User: The target is hyaluronan synthase from Edwardsiella, possibly one domain of it.

Target sequence: MIANPILSIIIAVHNSADYILTCLQSLEQALEKNCHPACVEAIIVNDGSSDNSLEIINHFPAKNFTKKVFSVDFHNVGKVRKFAFTHCTGDYITILDSDDAFKNNSLAWVISKLKSCHCDLLITPLEEVRGKLQLQKIVITDKEKILDKNSAKNLFLDHKMIDGHISGKFIKHSLLNLDMFPDLTCYEDMVTVAYAIHNANKIVYSNTICYQLRKRENSLSDDKKGEKSLLMFDAMDKIEYFFLERPIQQHLFDALIVKAISDLISRKRIAILPPHIKNRLRKINLIKYLLCPQVRFSRKKMYLSLKTRSRAW

Starting minibinder: KERIYRELREFFEEIEREYGIDLSGQYEFLKELFKDFPEEFVEEILEEIKEYFRERLRRRRRRRR

Predicted starting complex, target first:
């Protein structure tokens, strides 16, 4: 009997020669001892690499998964992920960044969990790794929760327990379509995750960590011109359109706007604040926001600080 | 400062009587939020809080009428 893959893994690659071998080795070791190779497909999209990334990908001897390799020249991770999605045939979709890694045996556990839980969306936390990434074994926990949609939306908007990364999340293919992959160069996955949560009927959160996210030393070059902040606002505009169905969700969304503006100020880039975002800050209902228990105290203080300063900008 | 907090507390006690609710937790929370802000700013926010609840009281009284 011919069966569809259970899991499609999207791997976007651009000039990743220093990392991609470890990434692919981690995927191989994540599946060891548990899975027929046809159960998992890796959709690997090389986006205009000028190093030997593609050579390393082509010569990698995948034994535990099916390797599907494509080359494009988009120079845009959002377009790459959208393209890769059109080639996914698995029942579930996730992402593995080319500089990150799955833990050993992690996907064997994930596949077993997906078969048993019948969930639309499985959410696991990410583990940050500094320095040289060494592949670690999964430590399975029995701590999991079934989340209703409103609880998941609240946790996503709080941006602490549920983050905006597709990594570490396993999304049923039927929850997604092409329109849910925006052409953003950053924060594109946050929009996709929001759609997945909005469309899901059964969401499971597990404290079992499956994914190692590499933290690079060169974080100081991040967002010097405030360009990521503008992309964050763009992503939030897209999410607002469909995601906020309850007053609490509006207040938590407002808290994200407040945080994003505060970050822009801390980088001394307030001059680029889009007028419609400034207007949204002005429209926040002060009393409902300040008295909403779900909005963190720090985000309430940030709001008041912005309110005192907004006359200057 | 202490005058402003007293005014807020007195106003919340009025709202508590009208609605039959307990706002003591909200009062303490707002007091903690405001402690690091200038008095003039806190007075402005207090007037916005008062106007919010006055509008709610007007709507409630019209419905009971």

Expert: Every structure and binding effect described here is a computational prediction, not a measurement.

User: What does p.Tyr52Thr do to the starting binder?

Expert: Predicted affinity is about the same. Tyr52, on the binder's third helix, rests against target Ile287 and Lys288, while the shorter threonine makes no lasting contact. The ring therefore seems to add little here. The starting design remains the best design so far.

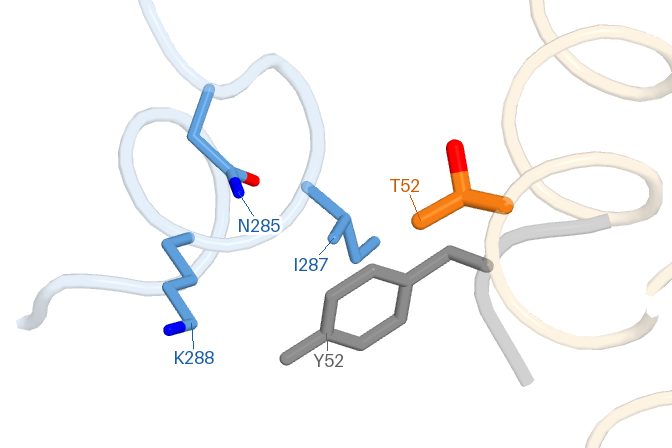
Change p.Tyr52Thr near target Ile287 and Lys288, with the old side chain gray, the new one orange and target residues blue. Throughout, dashed lines are the polar contacts of just the one model drawn; some don't hold up in repeat predictions, and the text doesn't count them.

User: What about p.Leu33Ala with p.Ile45Tyr?

Expert: Computed binding goes down sharply, and neither change is kept. Binder Leu33, on the second helix, nestles among target Leu290, Phe297, Lys300, Lys301 and Leu304, while Ile45, on the third, meets target Leu286 and Lys307. This candidate cannot be placed reliably on the target. Alanine may leave a hollow and tyrosine may crowd its neighbors, but their effects cannot be separated.

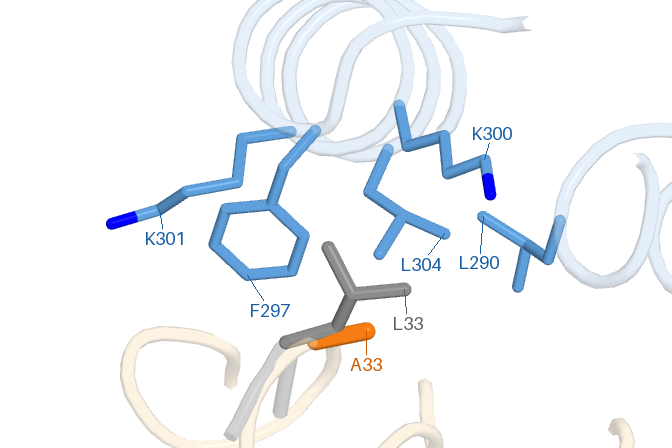
Change p.Leu33Ala with target Leu290, Phe297, Lys300, Lys301 and Leu304.

User: And p.Phe29His with p.Ile49Arg?

Expert: This candidate comes out far behind in the prediction and is dropped. Binder Phe29, on the second helix, lies against target Phe297 and Lys300, and binder Ile49, on the third, against target Ile287. No trustworthy arrangement emerges afterward. Both changes bring polar groups into largely nonpolar contacts, so either could be responsible.

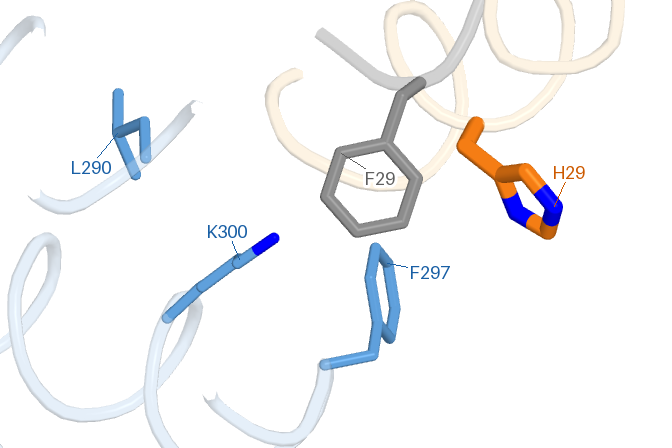
Change p.Phe29His with target Leu290, Phe297 and Lys300.

User: How do p.Leu30Val and p.Leu33Ile fare together?

Expert: They are expected to hurt, so both leucines stay. Binder Leu30 touches target Leu290 and Leu291, a helical turn from where binder Leu33 sits. The new contacts are uncertain. Valine and isoleucine are still hydrophobic, but they branch close to the backbone, which may suit the helix or this surface less well.

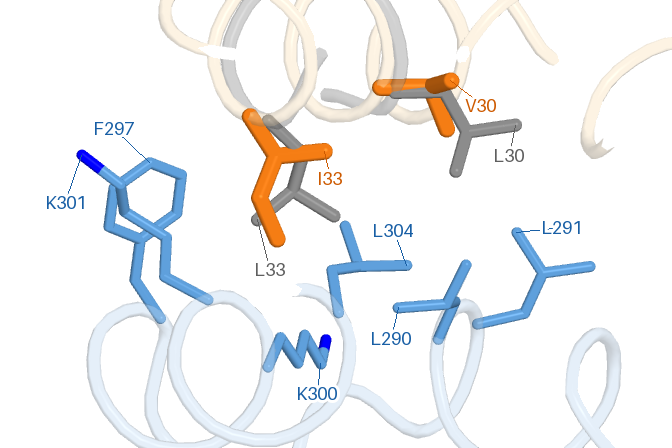
Changes p.Leu30Val and p.Leu33Ile near target Leu290, Leu291, Phe297 and Leu304.

User: What does p.Leu33Val do alone?

Expert: Predicted affinity is much lower, and the starting design stands. There is no dependable bound structure, but the loss traces to this position. Valine is probably too short to fill leucine's place between target Leu290, Phe297, Leu304 and the nearby lysines.

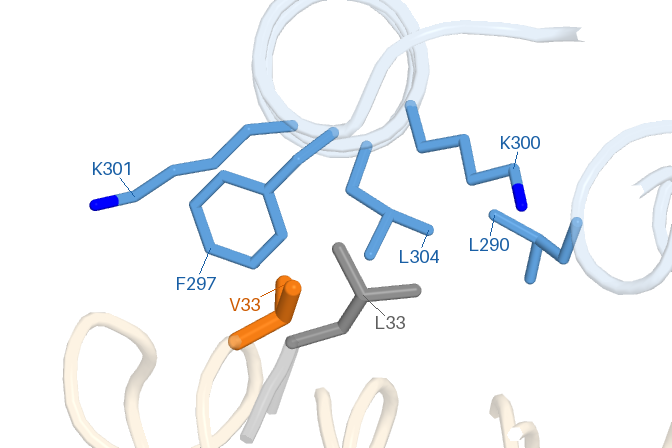
Change p.Leu33Val with target Leu290, Phe297, Lys300, Lys301 and Leu304.

User: And p.Leu30Phe?

Expert: It is predicted to improve binding, making this the best design so far. Where leucine touches target Leu290 and Leu291, phenylalanine touches only Leu291. Elsewhere, binder Phe29 gains target Leu290, binder Phe37 gains target Lys301, and binder Tyr52 gains target Leu291. Binder Gln26 slips off Leu291, and target Lys307 loses both its contact with binder Ile45 and its salt bridge to binder Glu48. The larger ring may resettle the binder against the target's leucines.

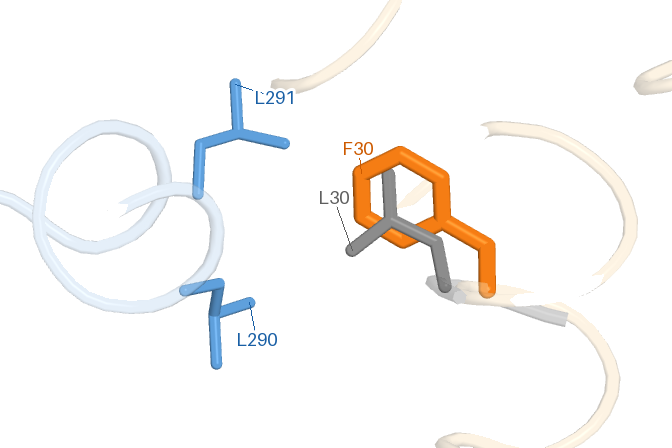
Change p.Leu30Phe with target Leu290 and Leu291.

User: With Phe30 in place, what about p.Leu33Val and p.Phe34Trp?

Expert: Computed binding goes far down, so neither carries forward. Binder Val33 keeps target Phe297 and Lys301 but loses Leu290, Lys300 and Leu304. Next door, binder Phe34 leans on target Leu304, whereas tryptophan finds no stable partner. Gains elsewhere, including binder Phe30 reaching target Leu290, do not compensate. Valine's earlier result suggests it could explain the drop, leaving tryptophan's share unclear.

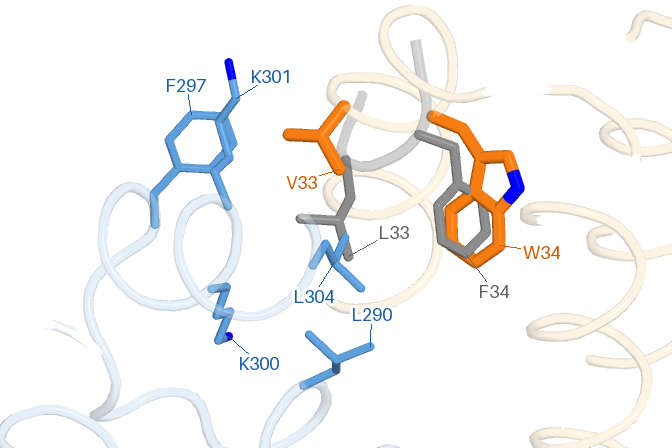
Changes p.Leu33Val and p.Phe34Trp near target Leu290, Phe297, Lys301 and Leu304.

User: What happens with p.Lys1Met and p.Leu46Val?

Expert: The candidate comes out ahead in the prediction and becomes the best design so far. Neither position, at the binder's amino terminus and in its third helix, holds a target contact before or after. Elsewhere, binder Phe30 picks up target Leu290. Target Lys301 gains backbone hydrogen bonds with binder Leu33 and Lys35 and loses its salt bridge to binder Asp36. The effect appears indirect, and the contacts do not reveal which change matters.

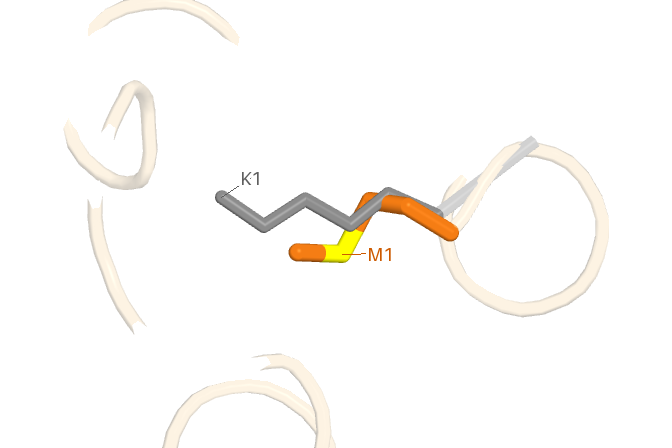
Change p.Lys1Met, with no target residue near enough to draw.

User: How about adding p.Glu28Arg and p.Glu32Asp?

Expert: Computed binding is essentially unchanged, and the pair is not kept. On the binder's second helix, position 28 has no persistent target contact with either charge. Position 32 touches target Phe297 as glutamate or aspartate, so the shorter side chain seems sufficient.

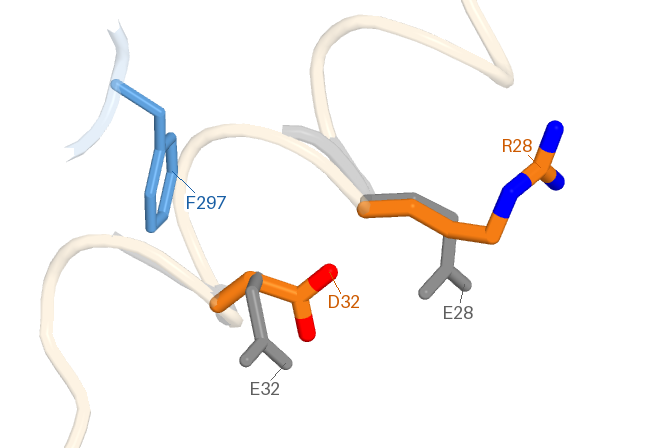
Changes p.Glu28Arg and p.Glu32Asp with target Phe297.

User: And p.Phe41Asp with p.Ile45Ser?

Expert: They are predicted to impair binding severely and are discarded. On the third helix, binder Phe41 covers target Leu304, Lys307 and Thr308, and binder Ile45 meets target Leu286. How the altered binder sits is unresolved. Small polar replacements probably strip away hydrophobic packing, though neither can be blamed alone.

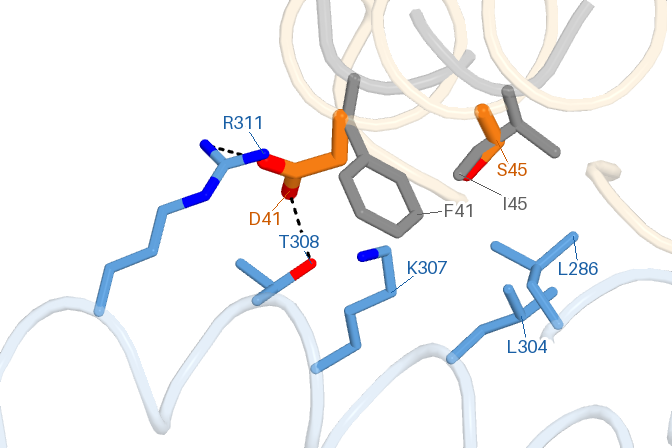
Changes p.Phe41Asp and p.Ile45Ser near target Leu286, Leu304, Lys307 and Thr308.

User: What do p.Gln26Lys and p.Glu43Arg do?

Expert: Predicted affinity is higher, and both join the best design so far. Binder Gln26, on the second helix, only grazes target Leu291, while lysine settles against it, plausibly through its long carbon chain. Binder position 43, on the third helix, has no regular target contact either way. The new packing could explain the gain, but no candidate isolates it.

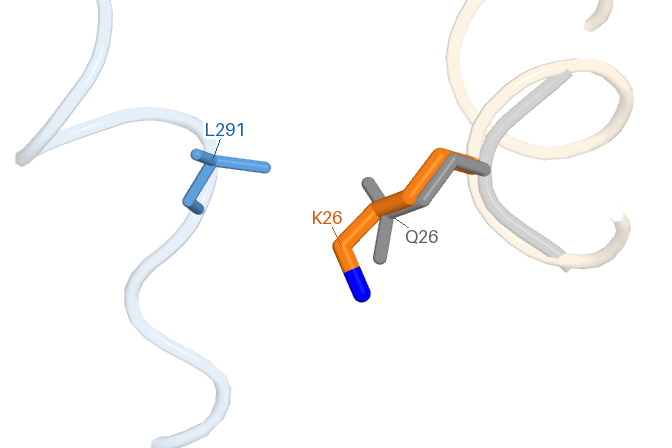
Change p.Gln26Lys with target Leu291.

User: What about p.Phe29Tyr with p.Ile49Thr?

Expert: This pair comes out behind in the prediction and is set aside. Binder Phe29 presses against target Leu290, Phe297 and Lys300. Tyrosine stays against Phe297 but forms hydrogen bonds to Lys300 and the backbone of Leu290. Binder Thr49 scarcely reaches target Ile287, where isoleucine rests. Binder Leu33 also loses its packing against target Lys301, as does binder Phe34 against target Leu304. The new hydrogen bonds apparently fail to repay the lost packing.

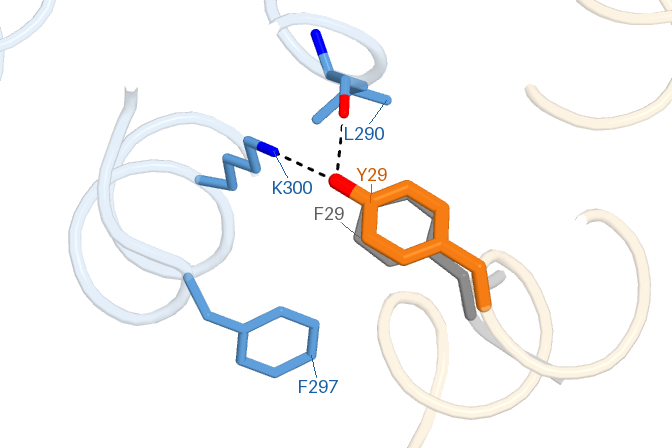
Change p.Phe29Tyr with target Leu290, Phe297 and Lys300.

User: And p.Ile4Val with p.Ile45Leu?

Expert: Predicted affinity holds roughly level, so the best design so far is unchanged. Binder position 4, on the first helix, does not engage the target in either form. Binder Leu45 preserves isoleucine's contact with target Leu286 and adds Leu304, suggesting that this position tolerates a similar hydrophobic shape.

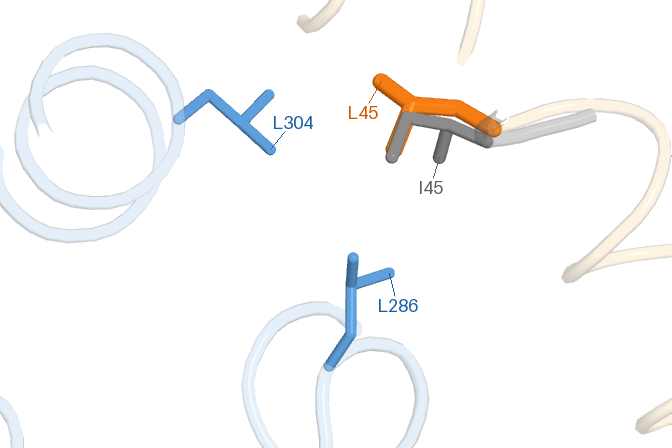
Change p.Ile45Leu with target Leu286 and Leu304.

User: How do p.Phe29Glu and p.Leu33Val fare?

Expert: They are expected to hurt greatly, and neither is kept. Binder Glu29 forms a salt bridge with target Lys300 but gives up the ring's contacts with target Leu290 and Phe297. Binder Val33 retains only target Phe297 and Leu304, and the backbone hydrogen bonds to target Lys301 disappear. Binder Asp36 regains its salt bridge to that lysine, yet charge pairing seems a poor substitute for the lost packing. Since valine alone is damaging in the starting design, glutamate's share is uncertain.

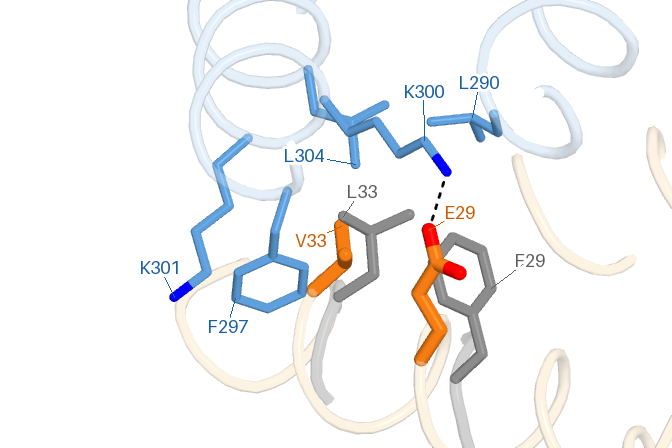
Changes p.Phe29Glu and p.Leu33Val near target Leu290, Phe297, Lys300 and Lys301.

User: Which design is best overall?

Expert: The one carrying p.Lys1Met, p.Gln26Lys, p.Leu30Phe, p.Glu43Arg and p.Leu46Val comes out far ahead of the start in the prediction, with a confidently modelled interface.

Final sequence: MERIYRELREFFEEIEREYGIDLSGKYEFFKELFKDFPEEFVREIVEEIKEYFRERLRRRRRRRR

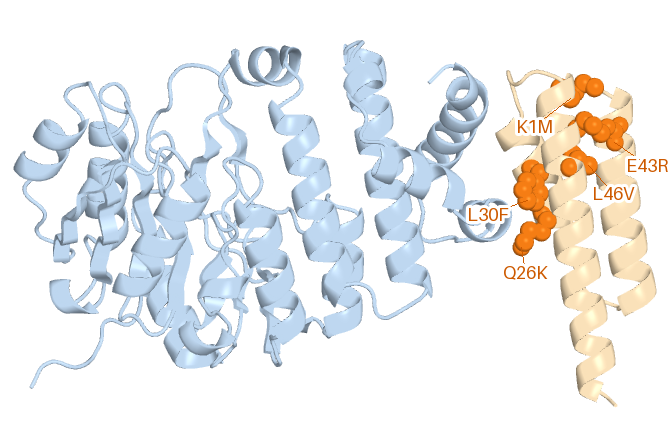
The whole final complex, with the target pale blue, the binder pale orange and side chains that differ from the start as orange spheres.

User: What does this target want from a binder?

Expert: The predictions favor hydrophobic packing from the binder's second and third helices. The clearest preference is leucine at binder position 33, amid target Leu290, Phe297, Lys300, Lys301 and Leu304. At binder position 30, beside target Leu290 and Leu291, phenylalanine is favored over leucine.

Paired changes give less certain support for binder Phe29 against target Phe297, binder Phe34 and Phe41 against target Leu304, binder Ile45 or Leu45 against target Leu286, binder Ile49 against target Ile287, and binder Lys26 against target Leu291. Binder positions 28, 32 and 52 appear more forgiving.

The predictions argue against shortening Leu33 and against replacing the central hydrophobic side chains with polar or charged ones, even where the target's lysines offer a hydrogen bond or salt bridge.